# Side-chain changes in a minibinder against a Cytophaga kinase

The starting design is a helical minibinder of 64 residues, modelled against a largely helical face of a kinase from Cytophaga. The target sequence may represent a single domain of that protein.

Target: MIPALILVCGLPGSGKSFFAHHLSKKTAVLYLNSDLLRKELFPDKRSYSEPEKQFVYDTLLARTQSALFDHKPVLVDATFYKQELRIPFYALAQKNNIPLYIFYITADEALIKERTSVTRTDSEADFSVYVKLKDLFEPITLPYKTLVSDKNNIDTLLTNALTYLSNGKK

Starting design: MSAMSEEFLKELVRLLREGRGEEAGRAFVRFIRKEGLSAEEARREVREYMKLMERFEEEMRRRQ

The binder's third helix runs along a target helix, with Ala42, Arg43 and Val46 against the target's Phe55, Tyr49 and Met50 against its Ala62, and Met53, Phe56 and Glu57 around its Phe69. Salt bridges link binder Arg43 to target Asp58, and binder Glu54 and Glu57 to target Lys95. The second helix adds Val29, which rests against the target's Leu37, Glu40 and Arg63, and backbone hydrogen bonds to its Ser66 and Asp70.

All structures and effects on binding described here are computed estimates, and none has been tested by experiment. Each trial alters the best design so far, called the incumbent, and is compared with it.

## Trial 1: Phe28Leu and Met50Arg

Phe28, in the binder's second helix, has no consistent contact with the target. Met50, in the third, lies against target Leu61 and Ala62. With leucine and arginine in their places, the modelled interface improves, and the variant becomes the incumbent.

Leu28 only grazes target Ala62. Arg50 keeps the methionine's contacts and adds a hydrogen bond to target Gln65, which binder Glu57 now also engages, although some contacts with target Ser66 and Asp70 lapse. Arginine plausibly fits because its hydrocarbon stem covers a nonpolar patch while its tip reaches a polar neighbor. The trial cannot divide the credit between the changes.

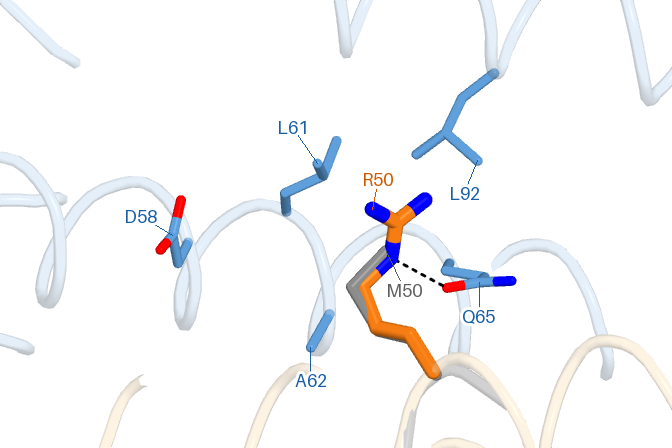
Met50Arg near target Leu61, Ala62 and Gln65, with the old side chain in gray, the new one in orange and target residues in blue. In every panel, a dashed line is a polar contact in that particular model; the text counts only contacts that most of the models share.

## Trial 2: Gly21Lys and Arg50Tyr

Gly21 begins the second helix, its backbone hydrogen bonded to target Asp70, while Arg50 spans target Leu61, Ala62 and Gln65. Substituting lysine and tyrosine brings a large predicted loss, and both changes are dropped.

The variant cannot be placed reliably on the target. Lysine may crowd a close backbone approach, or the rigid ring may fit poorly where arginine bends.

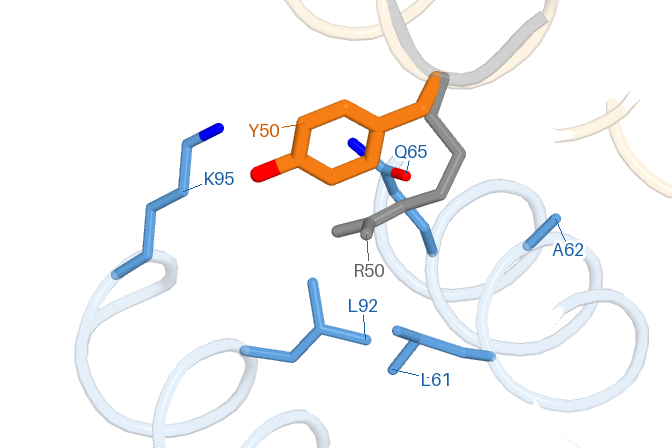
Arg50Tyr near target Leu61, Ala62 and Gln65, with the variant superimposed on the incumbent.

## Trial 3: Ile32Glu and Arg50Ile

Ile32, in the second helix, leans on target Phe55, and Arg50 again starts with its hydrogen bond to target Gln65. The modelled interface deteriorates sharply with this pair, so the incumbent stands.

Again the binder's position is too uncertain to read contacts from. Glutamate would put a charge against an aromatic surface, and isoleucine cannot supply arginine's hydrogen bond. Either could be responsible.

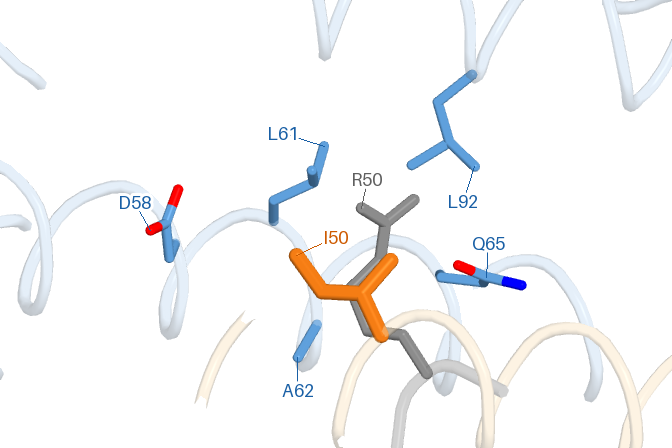
Arg50Ile beside target Leu61, Ala62 and Gln65.

## Trial 4: Glu54Asp and Met60Arg

Both positions lie in the third helix, where Glu54 now only brushes target Gln65 and Lys95, and Met60 rests on target Phe69. The result is a predicted gain, and both changes are carried forward.

Asp54 forms a hydrogen bond to target Gln65 and a salt bridge with Lys95, suggesting that the shorter acid holds its charge in a better place. Arg60 preserves the contact with target Phe69 and also hydrogen bonds to that residue's backbone. Either change, or both, may account for the gain.

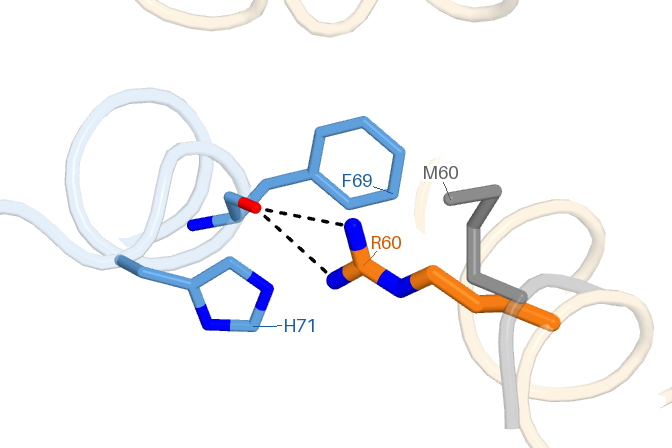
Met60Arg beside target Phe69 and His71.

## Trial 5: Arg50Leu and Glu57Ser

Arg50 and Glu57 each hydrogen bond to target Gln65, and Glu57 also touches target Phe69 and pairs with Lys95. When they become leucine and serine, the modelled interface deteriorates. Neither change is kept.

Leu50 contacts target Ala62 and Gln65 but makes no hydrogen bond, and Ser57 scarcely reaches Phe69. The likely cost is the thinning of the polar network around the target's Gln65 and Lys95.

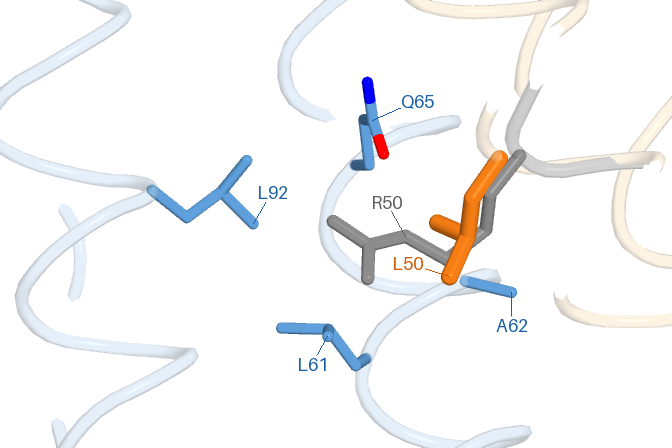
Arg50Leu among target Leu61, Ala62, Gln65 and Leu92.

## Trial 6: Ala27Leu and Asp54Glu

Ala27, in the second helix, makes no lasting target contact, whereas Asp54 bonds to target Gln65 and Lys95. A predicted loss follows, and the incumbent is retained.

Leu27 also stays clear of the target, and Glu54 has only glancing contact with the aspartate's partners. Those weakened interactions may contribute, but the larger residue at 27 could also disturb the binder's own fold.

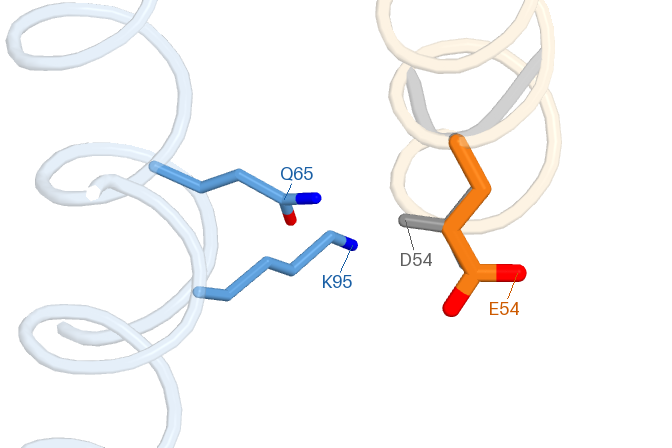
Asp54Glu beside target Gln65 and Lys95.

## Trial 7: Arg20Gln and Glu22Gly

Arg20, in the loop before the second helix, skims target Asp70. Glu22 lies against target Leu30 and makes a backbone hydrogen bond to Asp70. This pair gives a large predicted loss and is discarded.

Neither new residue holds a target contact, and distant binder Glu57 loses its bonds to target Gln65 and Lys95. Glycine may loosen the start of the helix and so shift the whole binder, though its effect is not isolated.

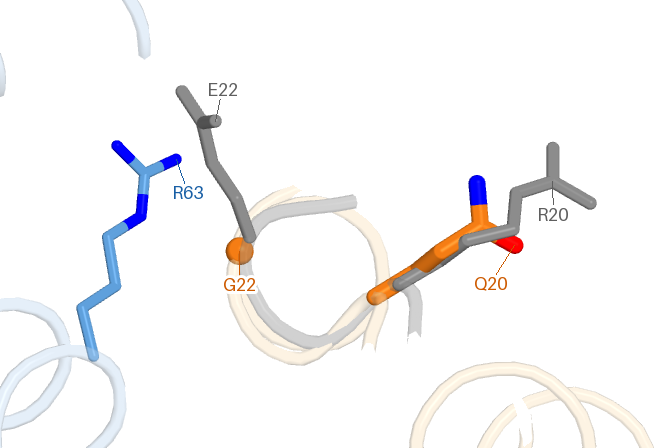
Glu22Gly and Arg20Gln near target Arg63, with the incumbent superimposed on the variant.

## Trial 8: Val29Ser and Arg43Asp

Val29 touches target Glu40 and Arg63. Arg43, early in the third helix, lies along target Gln54 and Phe55, hydrogen bonding to the former and forming a salt bridge with Asp58. With serine and aspartate here, the modelled interface deteriorates, leaving the incumbent in place.

Ser29 trades the valine's close fit for a hydrogen bond to target Arg63. Asp43 still meets target Phe55 but sets a negative charge beside Asp58. Repulsion is a likely contributor, perhaps along with the loss of valine's nonpolar surface.

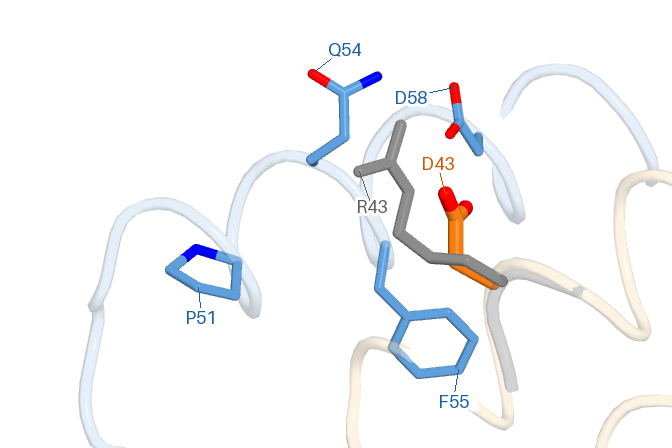
Arg43Asp near target Gln54, Phe55 and Asp58.

## Trial 9: Arg43Met

Here Arg43 changes alone, exchanging the charged group that bonds to target Gln54 and Asp58 for an uncharged, flexible chain. The predicted loss is large, and arginine stays.

The model finds no dependable placement for the variant. The arginine's polar bonds may help locate this particular incumbent, but without reliable contacts the explanation is tentative.

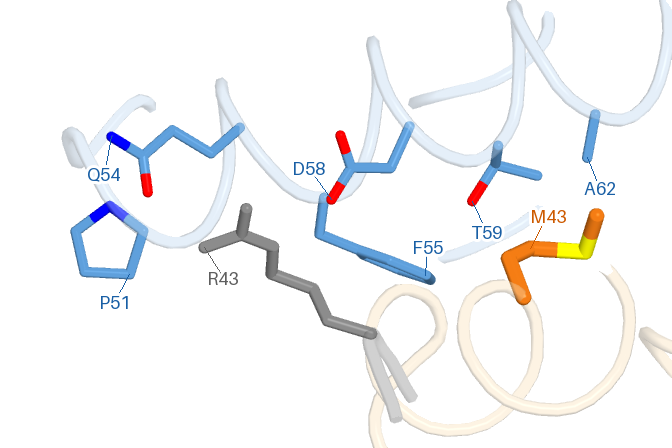
Arg43Met near target Gln54, Phe55 and Asp58, with the variant superimposed on the incumbent.

## Trial 10: Glu22Ile and Met53Ala

Glu22 meets target Leu30 and Asp70, while Met53, in the third helix, lies against target Gln65 and Phe69. The modelled interface deteriorates severely, and the pair is set aside.

The binder adopts a different pose, with Ile22 against target Ile87 and Tyr90 and Ala53 out of steady contact. Trimming the methionine probably weakens the original site, while the new hydrophobic side chain may favor another.

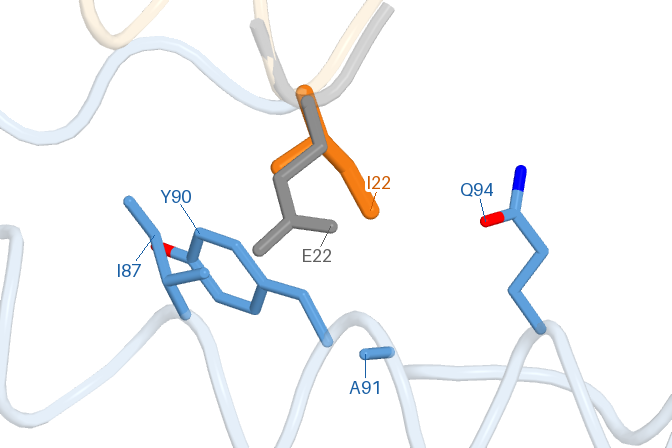
Glu22Ile near target Ile87 and Tyr90, with the incumbent superimposed on the variant.

## Trial 11: Glu22Asp and Glu57Asp

Two acids are shortened: Glu22, beside target Leu30 and Asp70, and Glu57, which engages target Gln65, Phe69 and Lys95. The modelled interface holds about level, so the incumbent remains.

Asp22 keeps the backbone bond to target Asp70, adds one to Ser66 and pairs with Arg63. Asp57 retains only the bond to target Gln65, and binder Asp54 also loses its salt bridge with target Lys95. Gains in one region may offset losses in the other.

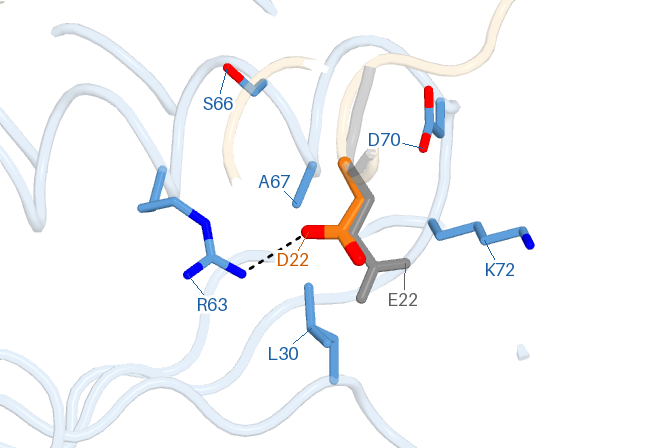
Glu22Asp among target Leu30, Arg63, Ser66 and Asp70.

## Trial 12: Ala42Gly

Ala42, early in the third helix, presses its methyl group against target Phe55. Removing that group yields a predicted gain, and the variant takes over as incumbent.

Gly42 hardly meets the ring, while binder Glu22, far along the interface, picks up a contact with target Ala67. Extra room may let the binder settle slightly differently. The contacts alone do not explain the gain, however, and glycine usually destabilizes a helix.

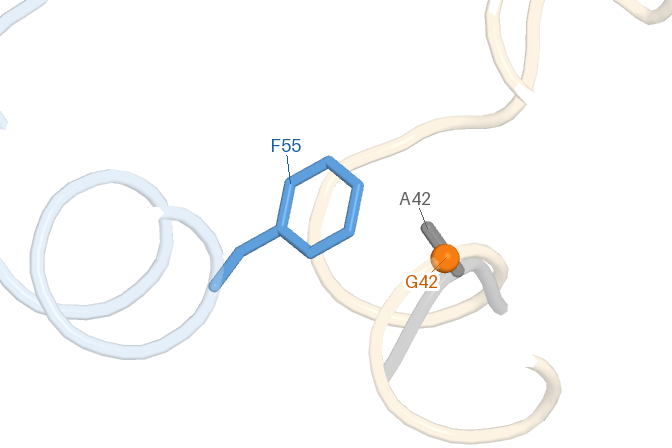
Ala42Gly beside target Phe55.

## Trial 13: Arg33Lys

Arg33, in the second helix, now rests against Pro43 in a target loop. Lysine leaves the modelled interface essentially unchanged and is not adopted.

Lys33 just brushes target Glu40, and binder Glu22 gains a backbone bond to target Ser66. The proline contact appears to contribute little.

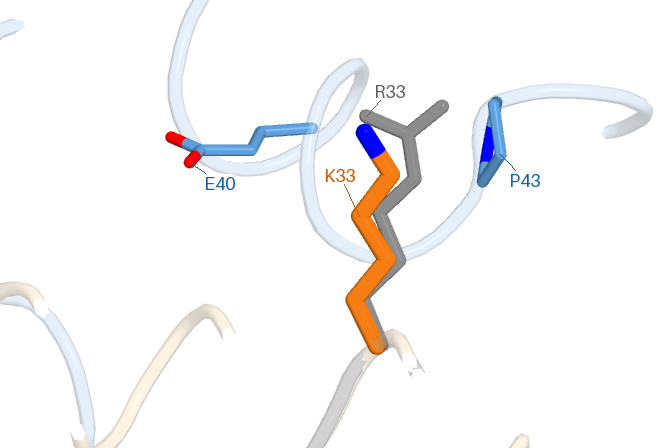
Arg33Lys near target Glu40 and Pro43.

## Trial 14: Arg60Gln

In the incumbent, Arg60 lies on target Phe69 and hydrogen bonds both to its backbone and to target His71. Glutamine produces no appreciable predicted gain or loss, and Arg60 is retained.

Gln60 keeps the contact with target Phe69 but neither hydrogen bond. These bonds at the rim seem dispensable, perhaps because water can satisfy the same groups.

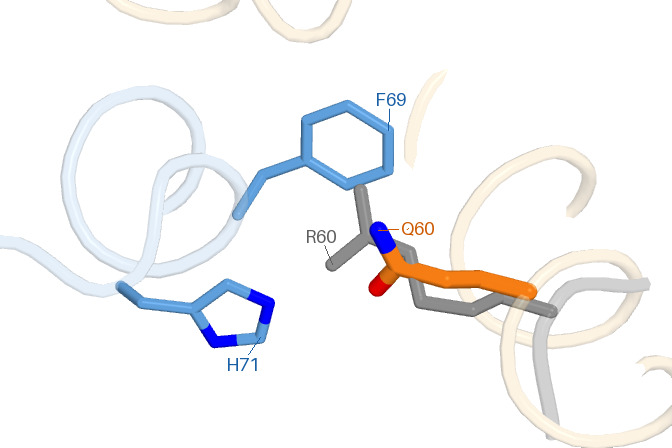
Arg60Gln beside target Phe69 and His71.

## Trial 15: Arg43Met and Asp54Glu

Two earlier changes return together, now alongside Gly42. Arg43 touches target Gln54 and Phe55 and pairs with Asp58, while Asp54 bonds to target Gln65 and Lys95. The modelled interface is about as good as before, and the incumbent stays.

Met43 keeps the contacts with target Gln54 and Phe55 without the salt bridge. Glu54 only skims its partners, and binder Arg61 comes near the like charge of target Lys95. The contacts do not explain the contrast with trials 6 and 9. Neither Arg43 nor Asp54 is indispensable, and their value seems to depend on the surrounding sequence.

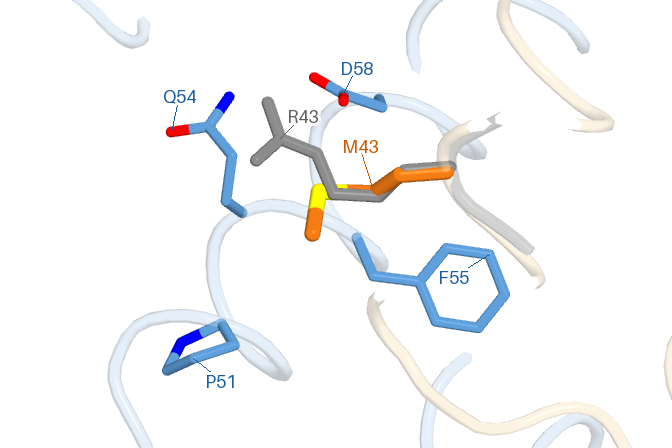
Arg43Met near target Gln54, Phe55 and Asp58.

## Trial 16: Arg26Leu

Arg26, in the second helix, makes slight contact with the similarly charged target Arg63. Replacing it with leucine makes little difference to the modelled interface, and the change is not kept.

Leu26 settles against target Arg63, but binder Glu22 leaves target Arg63 and Ala67 for a salt bridge with Lys72, close to the negative Asp70. Any local benefit may be cancelled by this rearrangement.

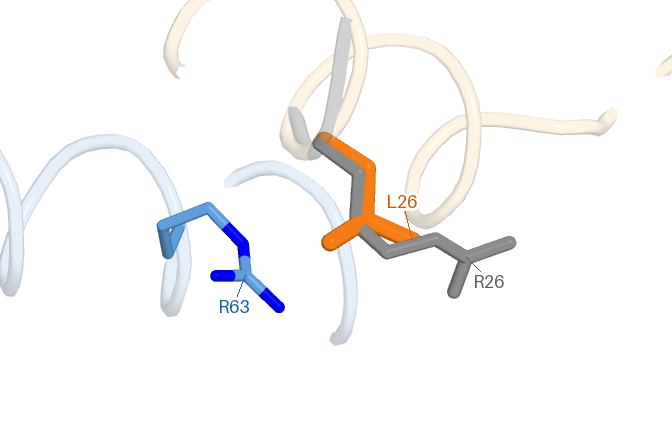
Arg26Leu beside target Arg63.

## Trial 17: Arg50Pro and Met53Ile

Arg50 covers target Leu61 and Ala62 and bonds to Gln65. One helical turn along, Met53 touches target Gln65 and Phe69. Proline and isoleucine together cause a large predicted loss and are rejected.

Ile53 retains the methionine's partners, but Pro50 has almost no target contact. Binder Glu57 loses its bond to target Gln65, and binder Glu22 again shifts toward target Lys72. Proline is the likelier cause, since it lacks the backbone NH needed in the middle of a helix.

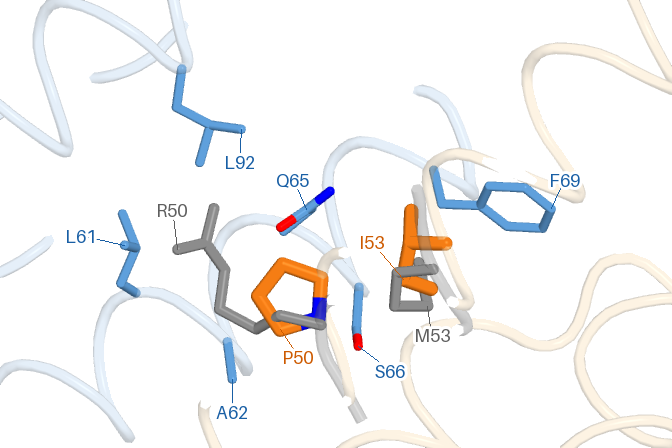
Met53Ile and Arg50Pro near target Leu61, Ala62, Gln65 and Phe69.

## Trial 18: Tyr49Leu

Tyr49, in the third helix, lies against target Ala62 and hydrogen bonds to Ser66. With leucine, the predicted outcome is much the same, so the incumbent stands.

Leu49 makes no persistent target contact, and binder Val46 parts from target Phe55, while binder Glu22 gains a backbone bond to target Ser66. The tyrosine seems to matter less than its contacts suggest.

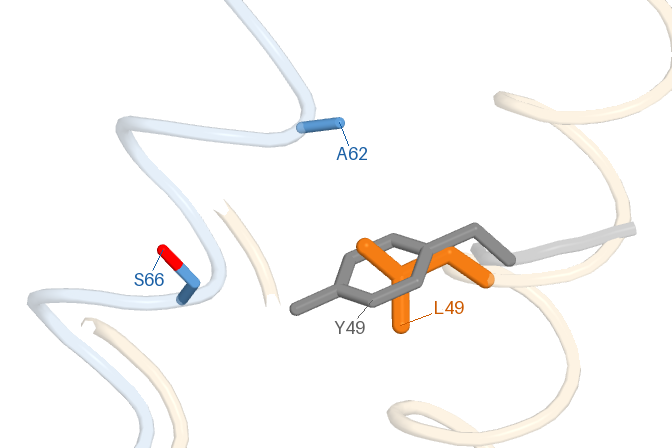
Tyr49Leu near target Ala62 and Ser66.

## The resulting design

The best design overall comes from trial 12 and carries Phe28Leu, Ala42Gly, Met50Arg, Glu54Asp and Met60Arg. Its modelled interface is far better than the starting one and is predicted with confidence.

Final design: MSAMSEEFLKELVRLLREGRGEEAGRALVRFIRKEGLSAEEGRREVREYRKLMDRFEEERRRRQ

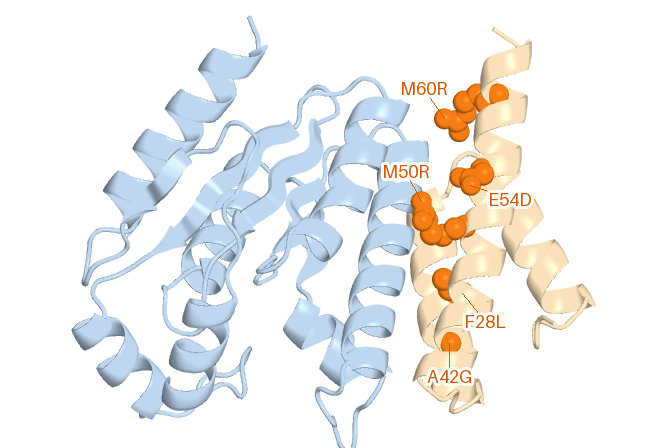
The whole final complex, with the target in pale blue, the binder in pale orange and side chains that differ from the start as orange spheres.

## What this target wants from a binder

The predictions favor nonpolar cover for the target's two phenylalanines, with a polar network between them. Binder Ile32, Ala39 and Val46 surround target Phe55, with glycine preferred to alanine at 42. Binder Leu16, Met53 and Phe56 cover target Phe69. Between these patches, the favored combination is a long arginine at 50, lying across target Leu61 and Ala62 to reach Gln65, and acids at 54 and 57 that engage target Gln65 and Lys95. Much of this evidence comes from paired changes, and several nonpolar positions are never varied.

At binder position 43, arginine suits target Asp58, while methionine is tolerated in only one of the backgrounds tried. An acid at 22 accompanies the backbone bond to target Asp70. Positions 26, 33, 49 and 60 each accept an alternative with little predicted effect.

The models argue against an acid at binder position 32 or 43, lysine at 21, glycine or isoleucine at 22, small residues at 29, 53 or 57, and tyrosine, leucine, isoleucine or especially proline at 50. Each appears only with a second change, so these are cautions from the predictions, and their individual costs remain uncertain.